User: The target is a thioredoxin family protein from an Anaerolineae bacterium: MRIKVFGVGCAACRRMVADVQRILEKNGWTHLEVEYIQDVERIMEYHVMSTPALVIDDQVVMVGYRGPSKIEQAIRDSLQNLS

The starting binder is this nanobody: QVQLVESGGGLVQAGGSLRLSCAVSGRTSGNYLAGWFRQAPGKEREFVAGILVPKDKTYVADSAKGRFTISRDNAKNSVYLQMDSLKPEDTALYYCAASLLRKSDGGYYQIETNYWGQGTQVTVSS

Modelled complex:
Amino acid sequence: MRIKVFGVGCAACRRMVADVQRILEKNGWTHLEVEYIQDVERIMEYHVMSTPALVIDDQVVMVGYRGPSKIEQAIRDSLQNLS
Amino acid sequence: QVQLVESGGGLVQAGGSLRLSCAVSGRTSGNYLAGWFRQAPGKEREFVAGILVPKDKTYVADSAKGRFTISRDNAKNSVYLQMDSLKPEDTALYYCAASLLRKSDGGYYQIETNYWGQGTQVTVSS
Repeated sequence: MRIKVFGVGCAACRRMVADVQRILEKNGWTHLEVEYIQDVERIMEYHVMSTPALVIDDQVVMVGYRGPSKIEQAIRDSLQNLS
Repeated sequence: QVQLVESGGGLVQAGGSLRLSCAVSGRTSGNYLAGWFRQAPGKEREFVAGILVPKDKTYVADSAKGRFTISRDNAKNSVYLQMDSLKPEDTALYYCAASLLRKSDGGYYQIETNYWGQGTQVTVSS
């Protein structure tokens, strides 16, 4: 599973990055790959123009900062969908 | 400060064409990303097309690919969405958006939050 966080330079973007890191540590998920992407050309390949955004396994699962509970649930849902 | 004003919406029959315009004014020196979004009643706003200025690299959503073309006119500071082969499901409020960018080593980076226009209505009758 690969997690991408788009737009790491804005205040909401920094908050999302911090929340993702804390959630991974809290739940023992530090083995998950996380990539932090600021380059607009890479972000636009996902047709996302609003940041921050959360992408899991190439699916956009969140656009805009929606708080740590929603971020944690998105990651948990993606882990539960693995077989 | 950047202001965006959309125009060109209207009522058109299925299979027809419209061209939307977005006049971009204010401080737009350097690089920016301009794009079109749409929102139908009861649906979330969705990306339609975008253009990276001045590089002119374009991005088009799968639902619009082959039917819609984004372009710009540098002299008029305008961005256009040419919509061909229109379908009733294209009916929506269309918004222009812009993101000011800084170019540096490793790519293009957003400086501040997006600017949005007020929208222009496109209605496609069957």

How does it sit?

Model: All structures and outcomes here come from computation, with no assay behind them. Numbering runs sequentially along each chain, not by an antibody scheme.

The nanobody covers a target helix, V40 to E45, and its flanking loops. Binder L33 in CDR1 and framework F37 and F47 gather around target M44 and M49. CDR2 faces the helix, where K55 and K57 form salt bridges with target E41, and K57 also with E45. CDR3 reaches target Q38, D39, V40, M49 and T51.

User: Each mutant builds on the best design so far, the incumbent. Binder L52 in CDR2 packs against target E41. How does predicted binding shift, if at all, with L52R?

Model: It shifts upward, and L52R is carried forward. R52 forms a salt bridge with E41, plausibly helping through complementary charge. CDR3 also rearranges: binder S99 gains a hydrogen bond to the target's M49 backbone, while Y108 trades its backbone hydrogen bonds and E41 contact for packing on Q38. The gain may therefore have several sources.

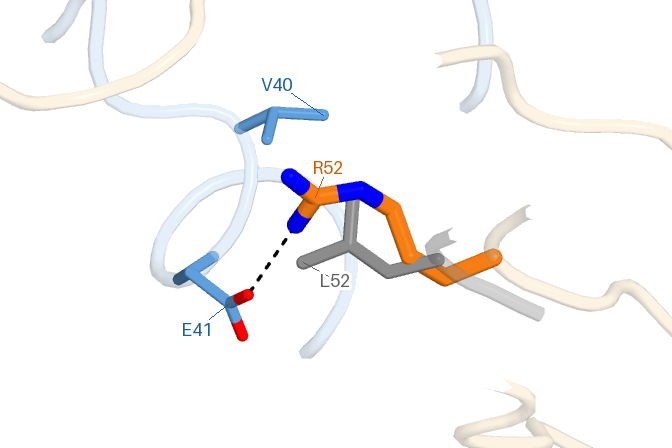
L52R beside target V40 and E41, with the old side chain gray, the new one orange and target residues blue. Dashes in these pictures mark polar contacts in a single prediction; the discussion ignores those that don't recur across predictions.

User: Binder A97 in CDR3 only grazes target M49. Does A97L bring stronger predicted binding than the incumbent's?

Model: No, predicted binding weakens sharply. The mutant cannot be placed reliably on the target. There may be too little room for leucine at the base of the loop.

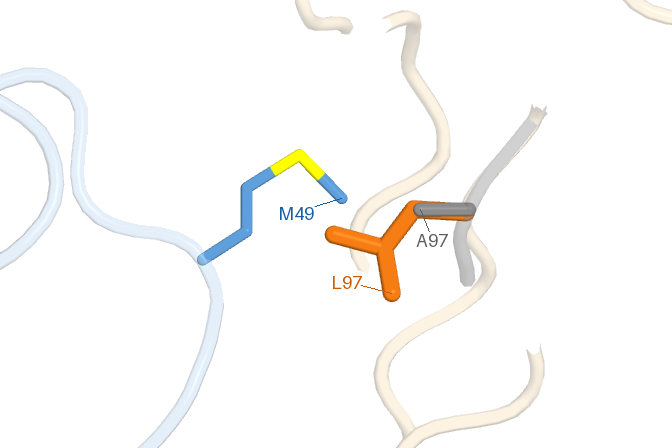
A97L overlaid on the earlier design's pose, near target M49.

User: Binder I111 in CDR3 rests against target V40, M49 and T51. Is I111L a predicted upgrade or downgrade?

Model: A large downgrade, with no dependable pose. Leucine is the same size as isoleucine but branches farther from the backbone, so this spot probably needs a particular shape as well as hydrophobicity.

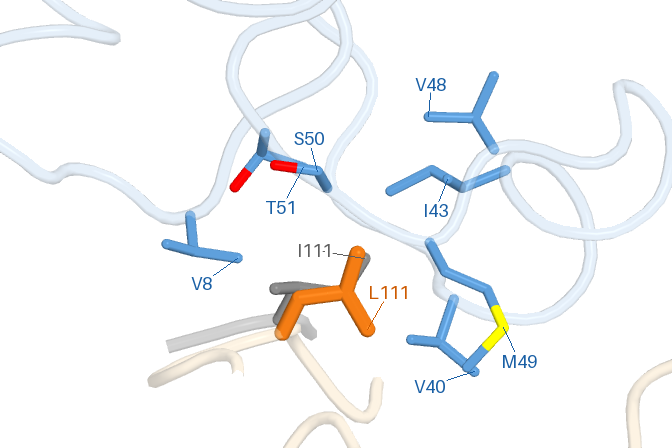
I111L among target residues including V40, M49 and T51.

User: Binder Y59 in CDR2 lies against target M44. Is Y59R expected to make the binder stick better?

Model: No, predicted binding is much worse, and the pose becomes uncertain. Although acidic target residues are nearby, a flexible, charged arginine is probably a poor substitute for a ring against methionine.

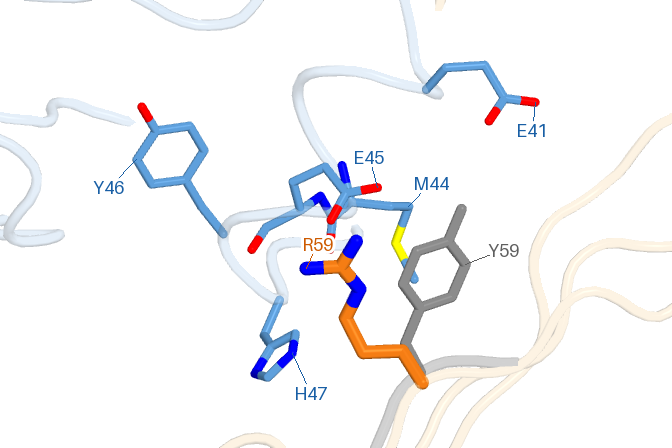
Y59R overlaid on the earlier design's pose, near target E41, M44 and E45.

User: Binder L33 in CDR1 now touches target V40, M44 and M49. Any predicted benefit from L33V?

Model: Yes, a predicted benefit, and L33V joins L52R in the incumbent. V33 gives up V40 but keeps both methionines, while binder K55 gains packing on target E41 and Y59 on E45. The smaller side chain may let CDR2 settle closer to the helix.

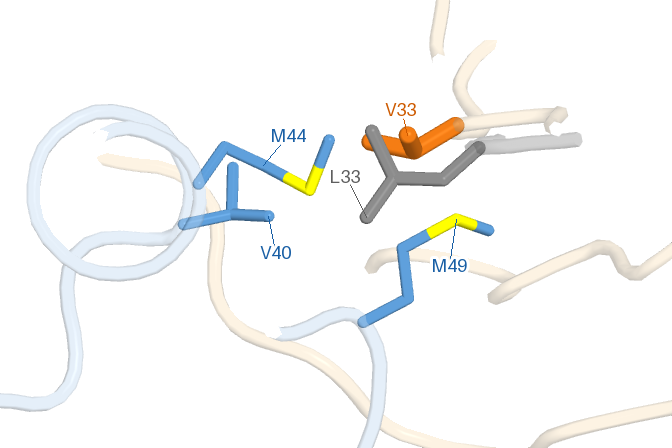
L33V beside target V40, M44 and M49.

User: Binder Y108 in CDR3 hydrogen-bonds to target Q38 and packs against Q38 and D39. Should Y108K count as a predicted downgrade?

Model: Yes, a severe one. K108 loses Q38 and only brushes D39. A positive charge near aspartate apparently cannot replace tyrosine's broad ring and hydrogen bond.

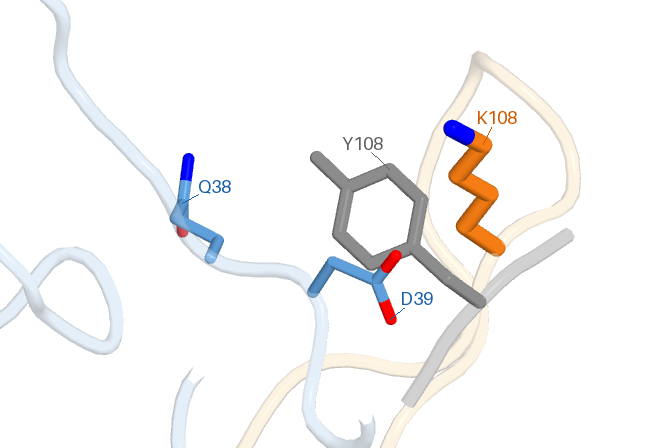
Y108K beside target Q38 and D39.

User: Binder A98 in CDR3 has only marginal contact with target M49. Which way does A98I move predicted binding?

Model: It hardly moves, so the incumbent stays. I98 still scarcely reaches M49, and binder F47 loses its packing there. The extra bulk seems tolerated but adds no useful contact.

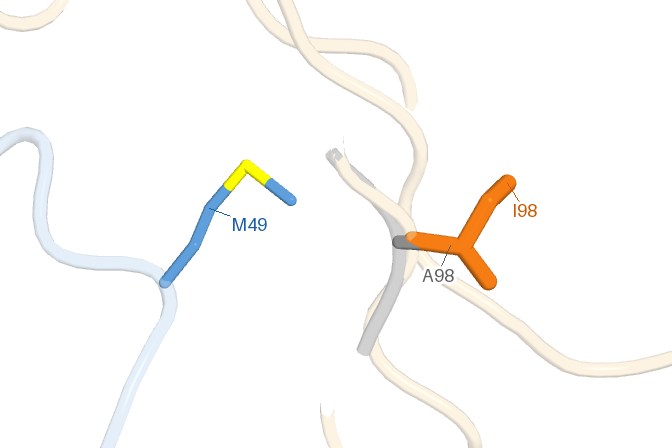
A98I near target M49.

User: The next mutant combines A97Y and Y108L in CDR3, replacing the alanine that grazes target M49 and the tyrosine on Q38 and D39. Is predicted binding stronger?

Model: No, it is far weaker, and no trustworthy pose emerges. Crowding at 97 would fit the A97L result, and losing the ring at 108 would fit Y108K, but this pair cannot apportion the blame.

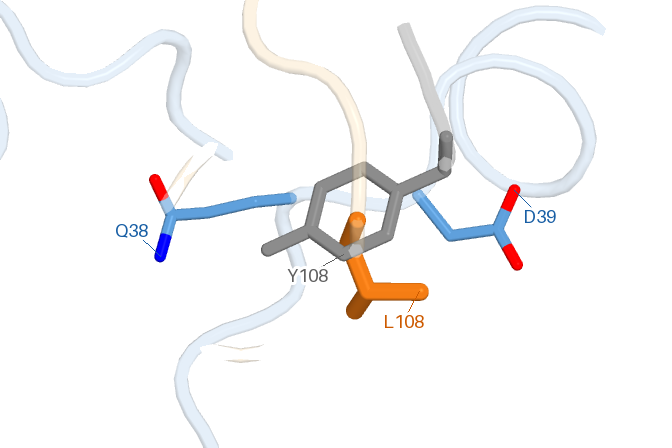
Y108L, one mutation of the pair, beside target Q38 and D39.

User: Binder A34 in CDR1 barely reaches target M49. Is A34T an upgrade or a downgrade in the predictions?

Model: A large downgrade. T34 makes the same faint contact, and binder K55 loses its packing on target E41. These small differences do not explain so large a drop.

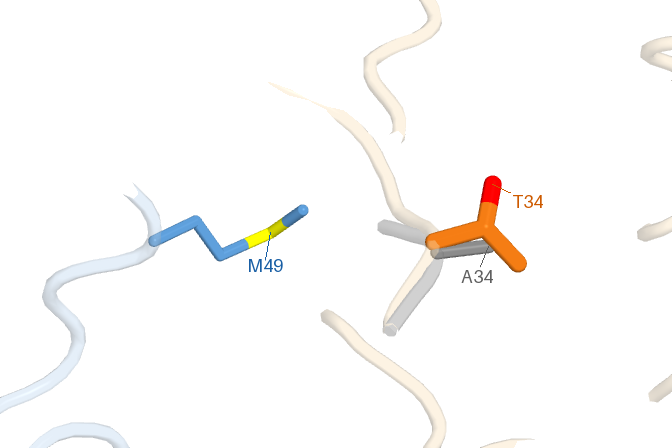
A34T near target M49.

User: Binder L101 in CDR3 packs against target V40. Does L101V improve the modelled grip?

Model: No, it makes it much worse, leaving the binder without a reliable placement. Valine is shorter and branches next to the backbone, and either difference could spoil the fit against V40.

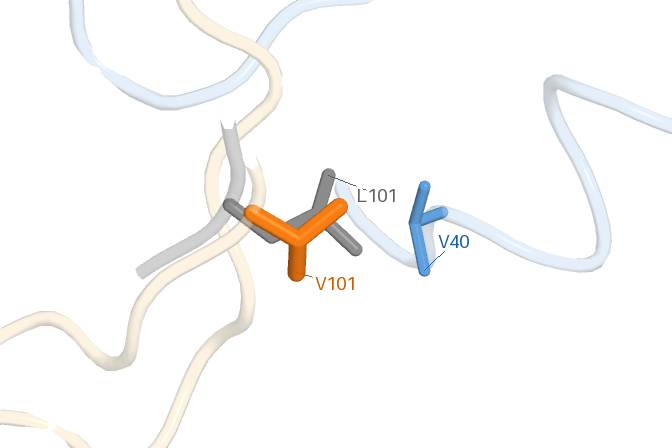
L101V beside target V40.

User: And L101I, at that same contact with target V40: any predicted benefit?

Model: None, it is a major liability, again with an uncertain pose. Isoleucine restores leucine's size but branches like valine, which suggests that leucine's shape is what matters.

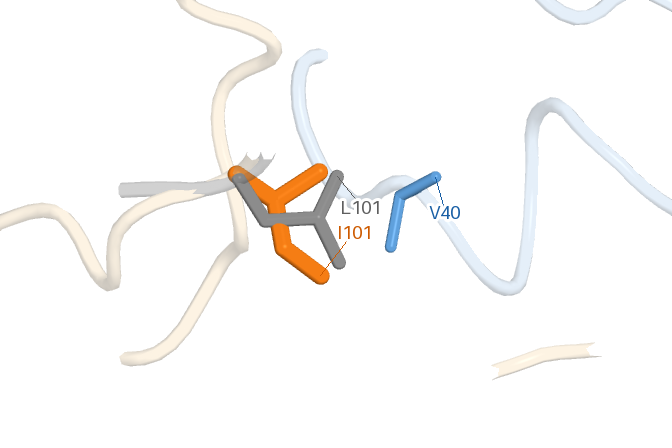
L101I overlaid on the earlier design's pose, beside target V40.

User: Is Y108L alone, replacing the binder's tyrosine on target Q38 and D39, a predicted downgrade?

Model: Yes, a steep one, with no convincing pose. This mutation is thus damaging even without A97Y. Neither lysine nor leucine substitutes for tyrosine, probably because this polar edge suits a flat ring that can also hydrogen-bond.

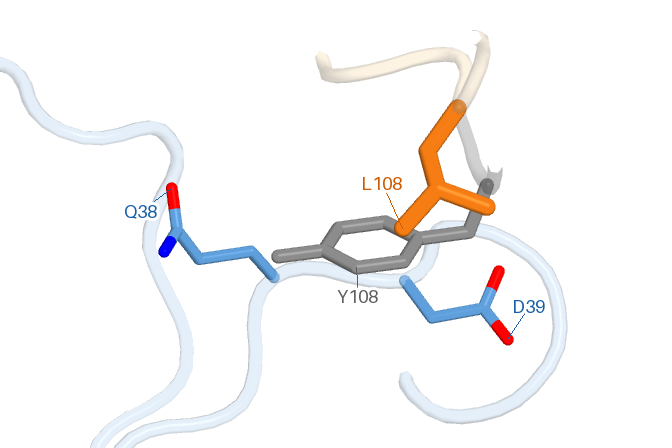
Y108L beside target Q38 and D39.

User: In CDR3, binder S99 hydrogen-bonds to the target's M49 backbone and L101 sits on V40. How does predicted binding shift with S99N plus L101F?

Model: It shifts far downward, and the pose is unresolved. Asparagine may be too long for serine's hydrogen bond, or phenylalanine too bulky against V40. The two effects cannot be separated.

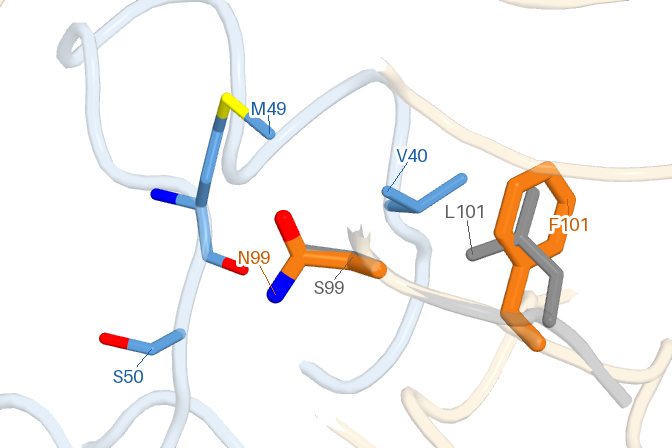
S99N and L101F overlaid on the earlier design's pose, near target V40, M49 and S50.

User: Binder Y59 now packs on target M44 and E45, while Y108 holds Q38 and D39. Do Y59F and Y108R together strengthen predicted binding?

Model: No, they weaken it greatly. F59 keeps M44 and E45 and adds E41, whereas R108 packs on Q38 but loses the hydrogen bond and D39. Binder F47 also loses target M44, and K55 its packing on E41. Earlier results make position 108 the likelier cause, but Y59F is not cleared.

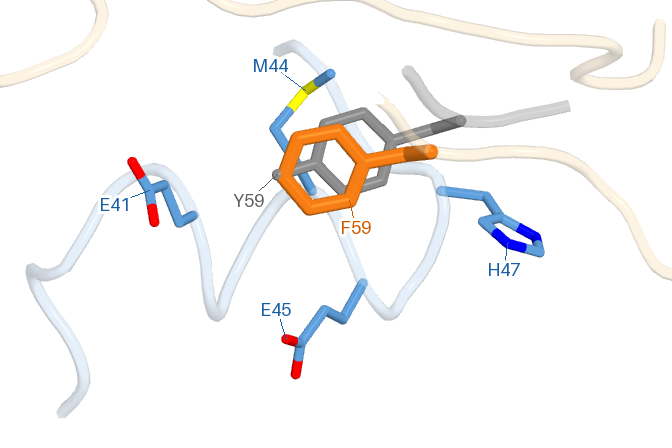
Y59F, one mutation of the pair, beside target E41, M44, E45 and H47.

User: Binder R52 forms a salt bridge with target E41, and N114 in CDR3 hydrogen-bonds to the M49 backbone and touches S50. Is R52L with N114I a predicted upgrade or downgrade?

Model: An upgrade, and both mutations enter the incumbent alongside L33V. I114 replaces the hydrogen bond with packing on M49 and keeps S50. The restored L52 packs on E41, and binder K57 regains a salt bridge there. Hydrophobic cover for M49 may help while the lysine makes up for the lost arginine, but neither mutation can take sole credit.

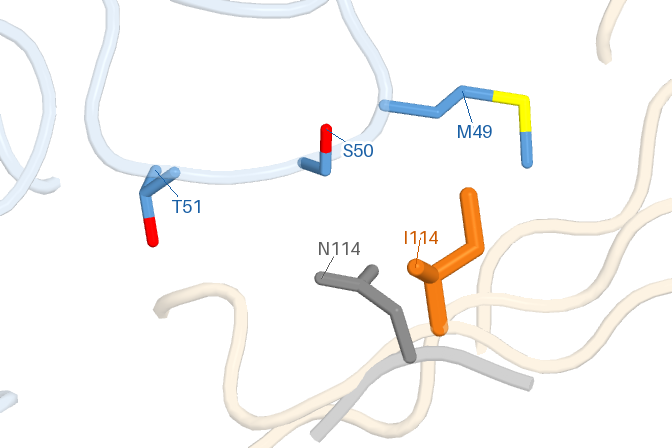
N114I, one mutation of the pair, beside target M49, S50 and T51.

User: Binder V33 packs on target M44 and M49, and Y109 in CDR3 shares a backbone-to-backbone hydrogen bond with V40. Is V33Q with Y109F expected to hold the target better?

Model: No, predicted binding is far worse. Q33 keeps both methionines and adds a hydrogen bond to the M49 backbone, F109 keeps its backbone bond, and binder L52 gains M44. However, binder F47 loses M44 and Y108 loses its hydrogen bond to Q38. A polar amide between methionines may be costly, though Y109F could also contribute.

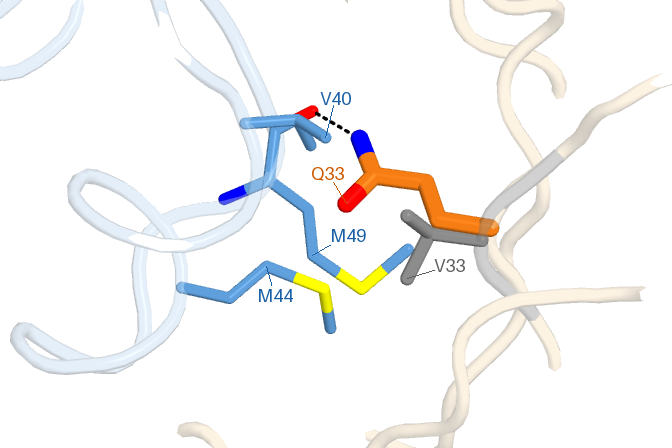
V33Q, one mutation of the pair, beside target V40, M44 and M49.

User: Binder S99 still hydrogen-bonds to the target's M49 backbone. Any predicted benefit from S99L?

Model: None, it is a serious liability. L99 packs on M49 but cannot make serine's hydrogen bond. Binder V33 and I111 both lose M49, and K55 loses its packing on E41. Leucine seems to displace neighbors that already fit well.

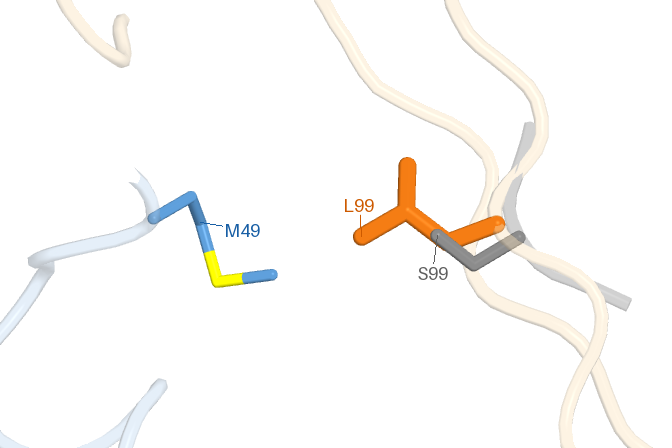
S99L near target M49, with the old binder overlaid on the new pose.

User: Which design is best overall?

Model: The one carrying L33V and N114I, with position 52 back to leucine. It has a confidently modelled interface and far better predicted binding than the start: QVQLVESGGGLVQAGGSLRLSCAVSGRTSGNYVAGWFRQAPGKEREFVAGILVPKDKTYVADSAKGRFTISRDNAKNSVYLQMDSLKPEDTALYYCAASLLRKSDGGYYQIETIYWGQGTQVTVSS

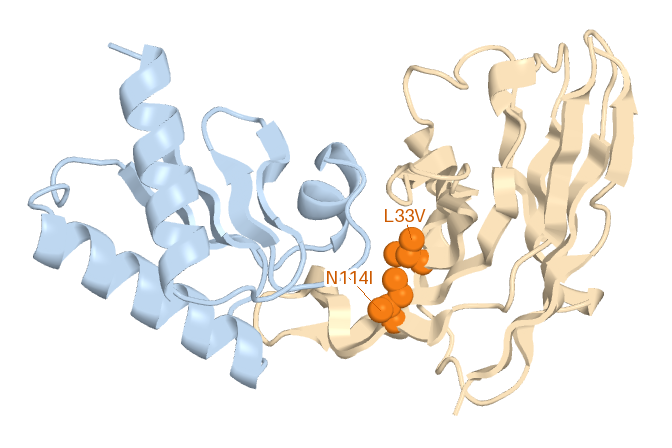
The final complex, with the target pale blue, the binder pale orange and side chains that differ from the start as orange spheres.

User: What does this target want from a binder?

Model: The predictions favor closely fitted hydrophobic side chains around target V40, M44 and M49. On the binder, that means a compact V33, aromatic F37, F47 and Y59, leucine at 101 and isoleucine at 111. I114 also covers M49, though its gain comes paired with R52L.

Around that patch they favor a small hydrogen-bonding S99 for the target's M49 backbone, Y108 for Q38 and D39, and K55 and K57 facing acidic E41 and E45. Binder position 52 can meet E41 with arginine or leucine, and 98 tolerates isoleucine without gain.

They argue against enlarging binder A34, A97 or S99, changing the branching at 101 or 111, and trading the rings at 59 or 108 for positive charges. At this interface, even a conservative swap between hydrophobic side chains can carry a large predicted cost.